# Refining a minibinder against a DUF2442 domain

The starting design is an 84-residue helical minibinder, and its target is a bacterial DUF2442 domain-containing protein.

Target sequence: MIEIISAKQISEYKIEIIFNDKTKGIVDLKNTIFTDSRNIFKELKDPNKFKKFKIEFDTLSWENGLDLAPEFLYDLLVNSDKSIKIK

Starting design: QLNLSEFLALVARLKSMSEEERERLVAMIAKHYARKYGVDFEELFDRAMERVESLEPDENAPSYPLSAWMALKIVAKSVVKELQ

Here is the predicted structure of the unmutated complex.
Amino acid sequence: MIEIISAKQISEYKIEIIFNDKTKGIVDLKNTIFTDSRNIFKELKDPNKFKKFKIEFDTLSWENGLDLAPEFLYDLLVNSDKSIKIK
Amino acid sequence: QLNLSEFLALVARLKSMSEEERERLVAMIAKHYARKYGVDFEELFDRAMERVESLEPDENAPSYPLSAWMALKIVAKSVVKELQ
Repeated sequence: MIEIISAKQISEYKIEIIFNDKTKGIVDLKNTIFTDSRNIFKELKDPNKFKKFKIEFDTLSWENGLDLAPEFLYDLLVNSDKSIKIK
Repeated sequence: QLNLSEFLALVARLKSMSEEERERLVAMIAKHYARKYGVDFEELFDRAMERVESLEPDENAPSYPLSAWMALKIVAKSVVKELQ
């Protein structure tokens, strides 16, 4: 099961994530937030709300109740070709 | 702020999991919420499992990229309120 063990904001919509398989990289969530029509995503267009994320139950979670699936974040990172495996 | 269709789509994802994986996720949130809200773990776990099993899933609304944890949080909080 894919799990998030570390999440650190690098820039306005970019978060550096480490997964439980030691894959590490920067996930760019701008398109995710700005292209989804659901209200729970629209609320996070505000950078002050986007920055208030945490890891909860090994997922990326925001105060407005949005949890993003770890497998989605993993696929987004891997498809970007910017991931590395750490020790 | 999930609407009903989005919630039931996430329930569909929970119900598509193996029973073992679903039990693991429900146990994780039940342990956390039992401690946080001061309710009995086994009562919370049993009721949350039953509630997920009793819900009619709806696959018409897209759930991806939402996490199934959103539905579990809603179910577990509802049970916590009943136990308080």

The binder's helix 2 lies against target M1 and F57. Its loop at positions 62–67 runs past target R38, F41 and F72, forming backbone hydrogen bonds with target R38, D67 and A69. Helix 4 follows, facing target E56, F57, T59, L66 and D67, while helix 1 reaches target E71.

Structures and outcomes alike are computed, and none comes from an assay. Each trial changes one binder residue in the baseline, the best design up to that point.

## Trial 1: L66P

Binder L66 sits in the loop and packs against target R38 and F41. Proline here gives a far worse predicted binder, with no reliable placement on the target. Proline restricts the backbone and offers less reach than leucine, so it probably disturbs both the packing and the neighboring backbone hydrogen bonds.

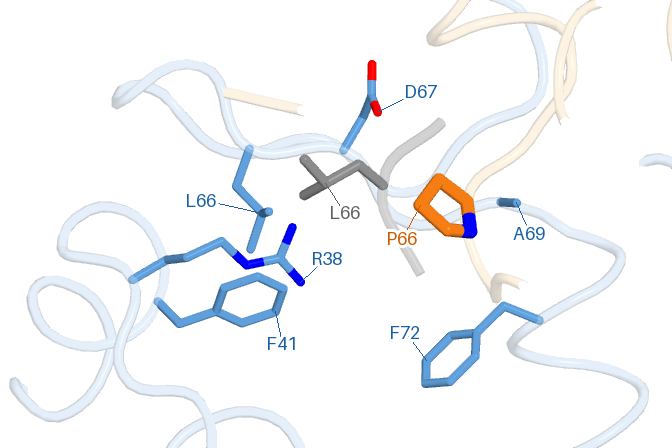
L66P near target R38, F41 and F72, with the old side chain gray, the new one orange and target residues blue. These views use one predicted model apiece and draw its polar contacts as dashes; the text follows the consensus of the predictions, so the two can differ.

## Trial 2: R13F

Binder R13, in helix 1, forms a salt bridge with target E71. The R13F variant's predicted binding is on par with the baseline's, and the change is not kept. Phenylalanine finds no consistent partner, which suggests that the salt bridge contributes little.

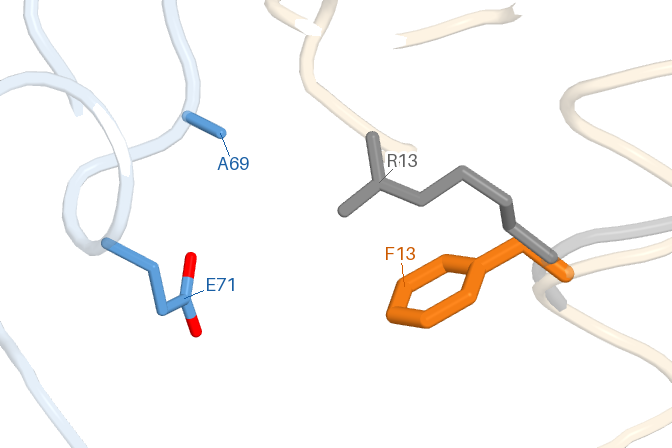
R13F beside target A69 and E71.

## Trial 3: K73N

Binder K73, in helix 4, forms salt bridges with target E56 and D67, hydrogen-bonds to S61 and packs against E56 and F57. Introducing asparagine is a setback for predicted binding. It only grazes target F57 and D67. Elsewhere, binder S67 gains packing on target L68, while binder Y33 loses it on target F57. A short, neutral side chain probably cannot replace a long, positive one between two carboxylates.

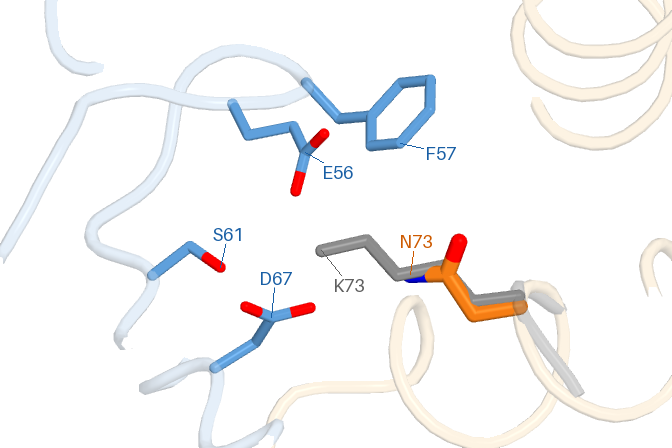
K73N with target E56, F57, S61 and D67.

## Trial 4: E6K

Binder E6, in helix 1, makes only glancing contact with target R38. With lysine there, predicted binding gets far worse, and no dependable pose emerges. Repulsion between lysine and the target's arginine is a plausible cause, although so faint an original contact hardly explains the size of the effect.

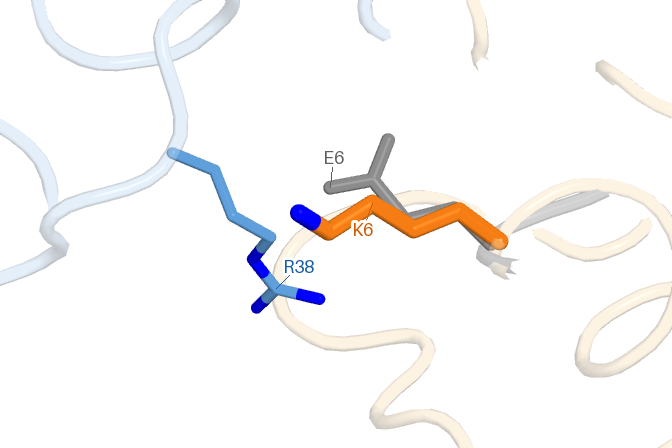
E6K near target R38, with the variant laid onto the earlier design's pose.

## Trial 5: L66M

This trial returns to the loop leucine that rests on target R38 and F41. With L66M in place, the binder is predicted to outperform the baseline by a wide margin. Methionine keeps both contacts and also reaches the target's own L66. Binder L2 gains packing on target I40, while binder W69 loses its hydrogen bond to the backbone of target F57. A longer, flexible hydrophobic side chain probably fits this patch better than branched leucine. L66M becomes the baseline.

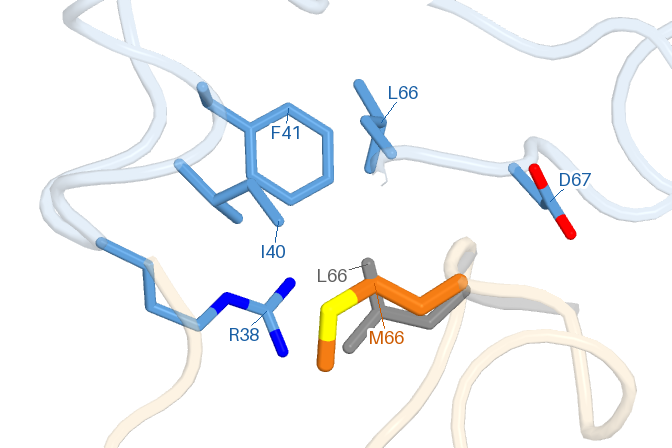
L66M among target R38, I40, F41, L66 and D67.

## Trial 6: H32Y

Binder H32, in helix 2, packs against target F57. Versus the baseline, H32Y is predicted to be the weaker binder. Tyrosine packs on the same residue, so the contacts do not explain the loss. The larger ring may simply fit less comfortably.

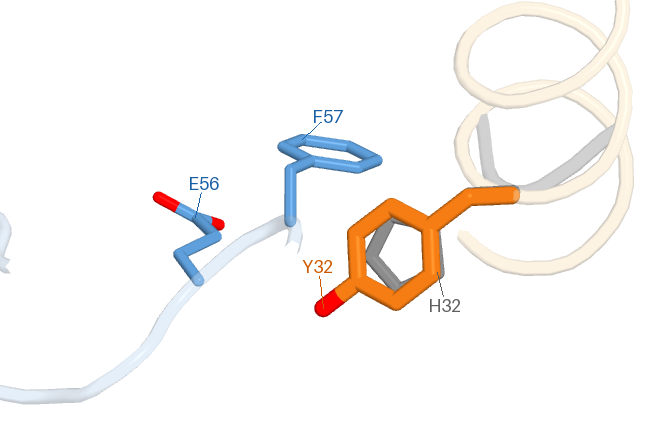
H32Y beside target E56 and F57.

## Trial 7: Y33K

Next along helix 2, binder Y33 also lies against target F57. Lysine makes this a far worse binder in the prediction. It holds no stable contact with the target, and binder L2 loses its packing on target I40. The likely problem is trading an aromatic ring for a flexible, charged chain beside a hydrophobic surface.

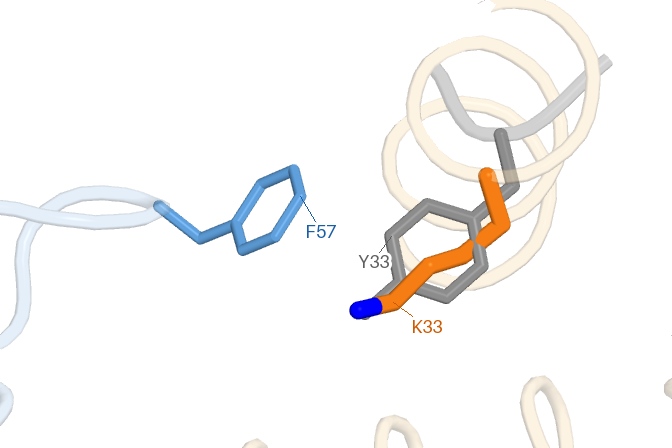
Y33K near target F57.

## Trial 8: I29E

Binder I29 is another helix 2 residue that packs on target F57. Computed binding for I29E is much weaker than the baseline's. Glutamate still touches F57, so the likely cause is chemical: a carboxylate pressed against a phenyl ring gives up water without gaining a polar partner.

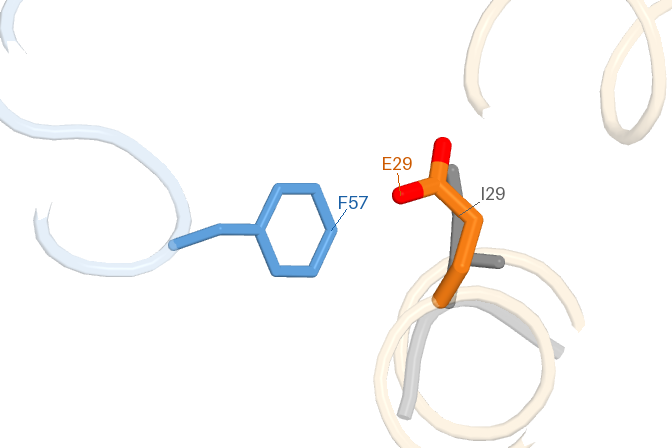
I29E against target F57.

## Trial 9: W69R

Binder W69, in helix 4, packs against target F57 and T59. Introduced into this binder, W69R is a predicted improvement. Arginine keeps both contacts, adds target P70 and restores the hydrogen bond to the backbone of target F57. In helix 2, binder E21 and L25 now pack on target M1, and binder M28 on target F57. Binder L2 loses target I40, and binder K73 loses its packing on target E56 and its hydrogen bond to S61.

Arginine probably suits the site because its long stem can pack while its tip donates hydrogen bonds. The baseline now carries L66M/W69R.

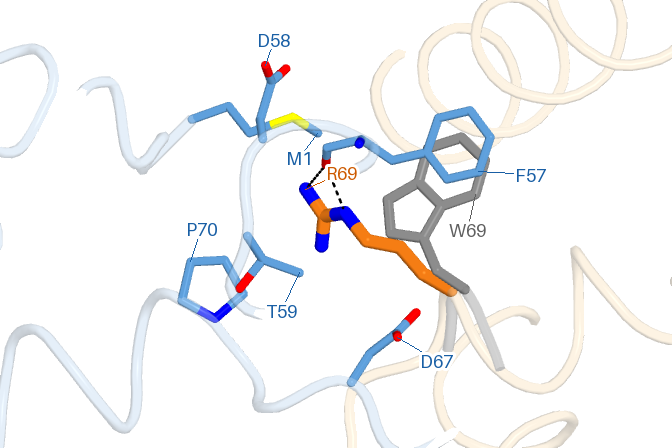
W69R among target M1, F57, T59, D67 and P70.

## Trial 10: K73H

Binder K73 still forms salt bridges with target E56 and D67 and packs on F57. With histidine in its place, predicted binding gets worse. The ring packs on target F57, but both salt bridges disappear. Binder R69 also loses its packing on that residue, while binder Y64 gains a hydrogen bond to the backbone of target F72. Like asparagine, histidine is shorter than lysine and mostly uncharged, so both results point to a need for reach and positive charge.

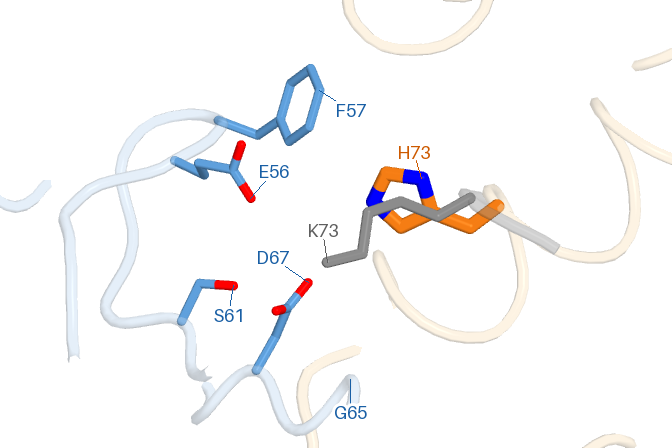
K73H with target E56, F57, S61 and D67.

## Trial 11: Y33F

In the current baseline, binder Y33 only brushes target F57. With Y33F, the binder matches the baseline in predicted binding, and tyrosine stays. Phenylalanine makes the same light contact. Read alongside Y33K, this suggests that the ring matters and the hydroxyl does not, perhaps because the ring also supports the binder's own fold.

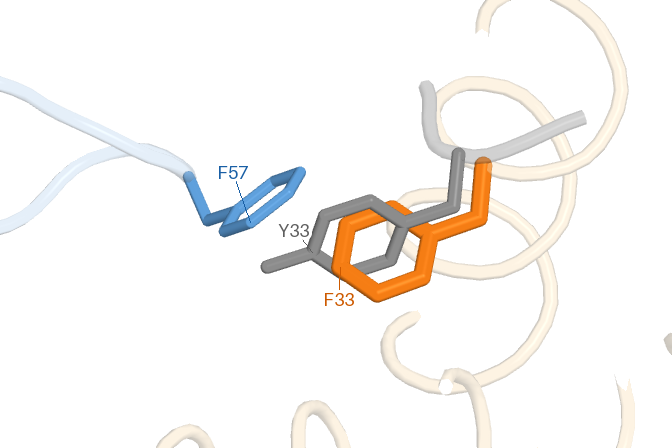
Y33F near target F57.

## Trial 12: E21I

Binder E21, in helix 2, packs against target M1. Versus the baseline, E21I is expected to bind about equally well, so it is not adopted. Isoleucine keeps the contact. Extra hydrophobicity apparently earns little against the end of the target chain, which may be mobile.

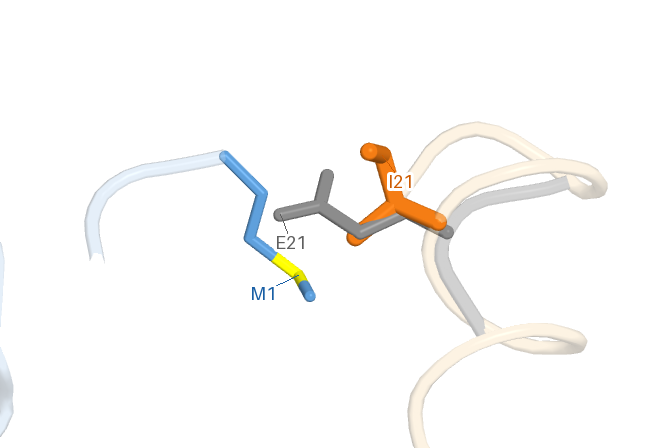
E21I beside target M1.

## Trial 13: M70Y

Binder M70, in helix 4, packs against target L66 and D67. Tyrosine here yields a worse predicted binder. It packs on target I40 and G65 instead, with a backbone hydrogen bond to D67. The binder's loop also gains contacts, S63 with target R38 and Y64 with target A69 and E71. These additions apparently do not make up for methionine's fit against target L66, a reminder that more contacts need not mean a better interface.

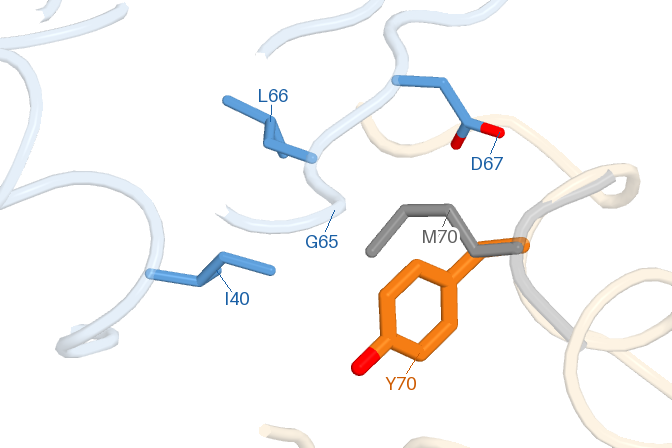
M70Y among target I40, G65, L66 and D67.

## Trial 14: R69Y

Binder R69 hydrogen-bonds to the backbone of target F57 and packs on F57, T59 and P70. The R69Y variant's predicted binding is far weaker than the baseline's. Tyrosine still packs on target F57 and T59 but lacks the hydrogen bond and the P70 contact. Binder E21 and L25 lose target M1, although binder M66 picks up target L66 again. Like the original tryptophan, a rigid ring seems unable to do both of arginine's jobs here.

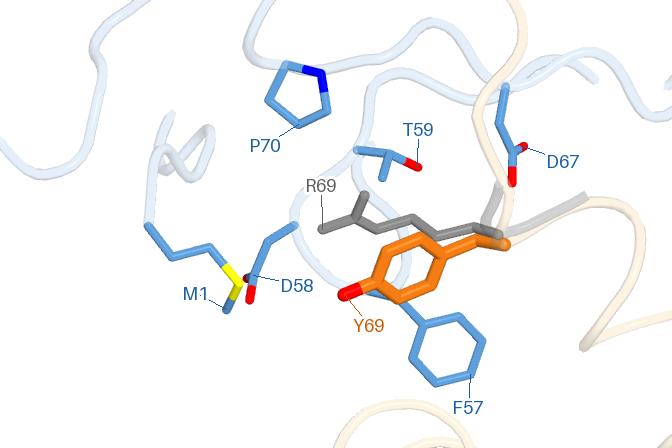
R69Y among target M1, F57, T59, D67 and P70.

## Trial 15: E6Y

Binder E6 still sits at the fringe of target R38. Introducing tyrosine is a neutral change for predicted binding and is not carried forward. The ring packs against R38 without apparent benefit. Since the negative charge is dispensable, the E6K result more likely reflects the added positive charge than the missing glutamate.

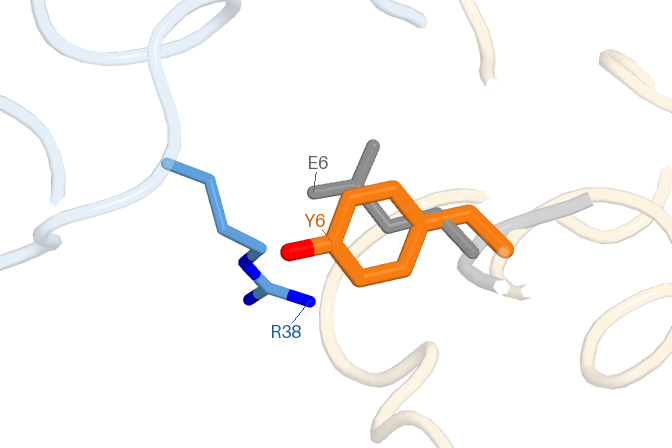
E6Y beside target R38.

## Trial 16: E21P

This trial revisits binder E21 and its contact with target M1. With proline, predicted binding stays where it was, and glutamate is retained. Proline only skims M1, further evidence that this contact matters little. Position 21 lies near the start of its helix, where proline is often tolerated.

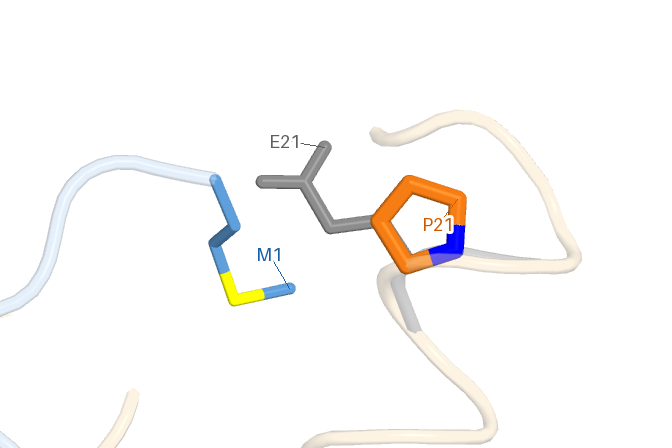
E21P near target M1.

## Trial 17: R69L

Binder R69 again starts with its packing on target F57, T59 and P70 and its hydrogen bond to the F57 backbone. With R69L in place, the binder is predicted to underperform the baseline. Leucine makes only light contact with target F57, T59 and D67. As with tyrosine, binder E21 and L25 lose target M1 while binder M66 gains target L66. Leucine cannot donate a side-chain hydrogen bond and is probably too short to fill the site.

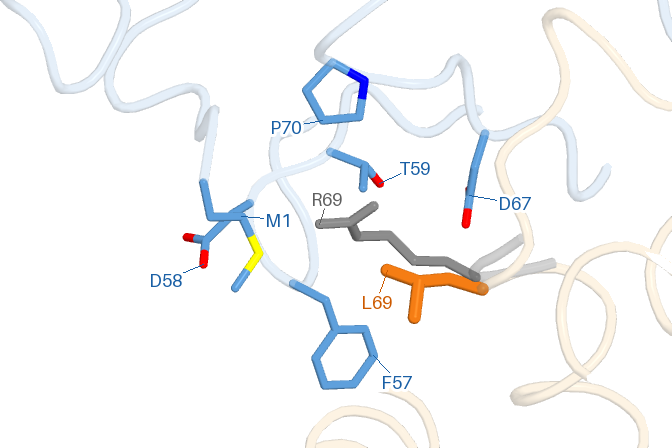
R69L among target M1, F57, T59, D67 and P70.

## Trial 18: P62Q

Binder P62, in the loop, hydrogen-bonds to target R38 through its backbone. Versus the baseline, P62Q is predicted to be an equally good binder, and proline stays. The hydrogen bond persists, and binder M66 gains packing on target L66. A contact made by the main chain plausibly leaves some freedom in the choice of side chain.

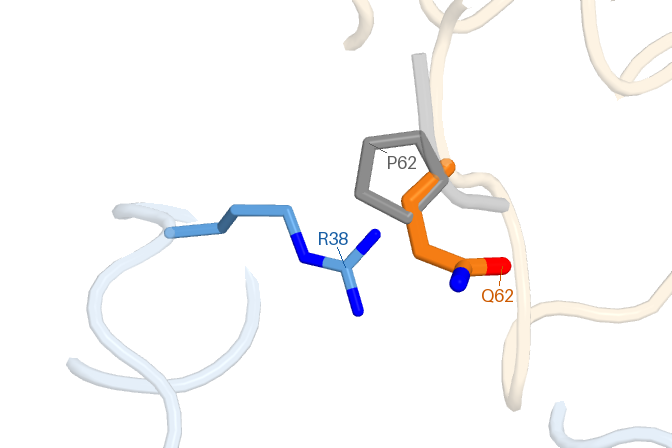
P62Q beside target R38.

## Trial 19: R69N

Asparagine now replaces binder R69, which both packs on the target and hydrogen-bonds to its F57 backbone. The result is a worse predicted binder. Asparagine keeps the hydrogen bond but loses the packing on target F57, T59 and P70. Binder L25 loses target M1, while binder K73 regains its hydrogen bond to target S61. The bond at position 69 thus seems insufficient without a long side chain to pack.

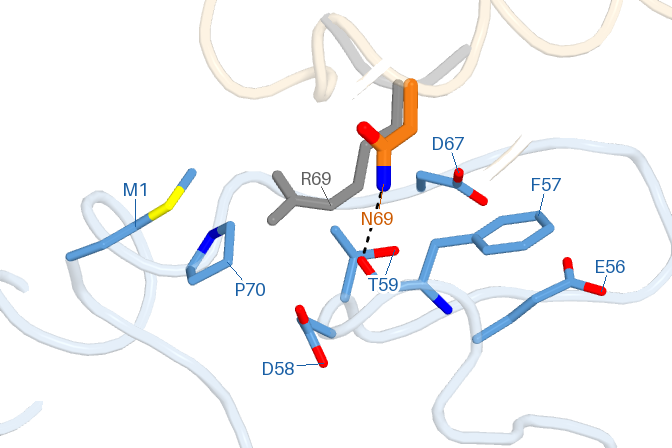
R69N among target M1, E56, F57, T59 and P70.

## The resulting design

The best design is L66M/W69R. It is predicted to bind far better than the starting design, and its interface is modelled with confidence.

Final sequence: QLNLSEFLALVARLKSMSEEERERLVAMIAKHYARKYGVDFEELFDRAMERVESLEPDENAPSYPMSARMALKIVAKSVVKELQ

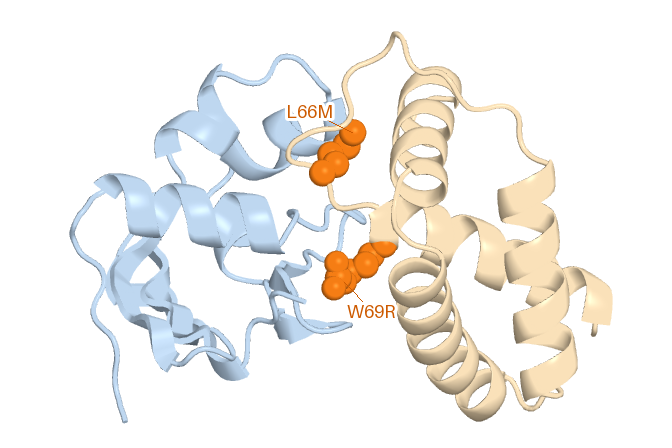
The final complex, with the target pale blue, the binder pale orange and the side chains that differ from the start shown as orange spheres.

## What this target wants from a binder

The predictions favor a binder that covers the hydrophobic surfaces at target F57 and at target F41 and L66. For the first, they favor hydrophobic isoleucine at binder position 29, histidine over tyrosine at 32, and an aromatic ring at 33. For the second, they favor methionine at both 66 and 70, alongside a loop that hydrogen-bonds to the target through its backbone.

Helix 4 does best with long, positive side chains at two positions. Arginine at binder position 69 combines packing with a hydrogen bond to the target's F57 backbone, and lysine at 73 pairs with target E56 and D67.

Binder positions 13, 21 and 62 tolerate the changes tried, with no predicted gain. The predictions argue against proline at 66, glutamate at 29, lysine at 6 or 33, tyrosine at 32, 69 or 70, and shorter side chains at 69 or 73.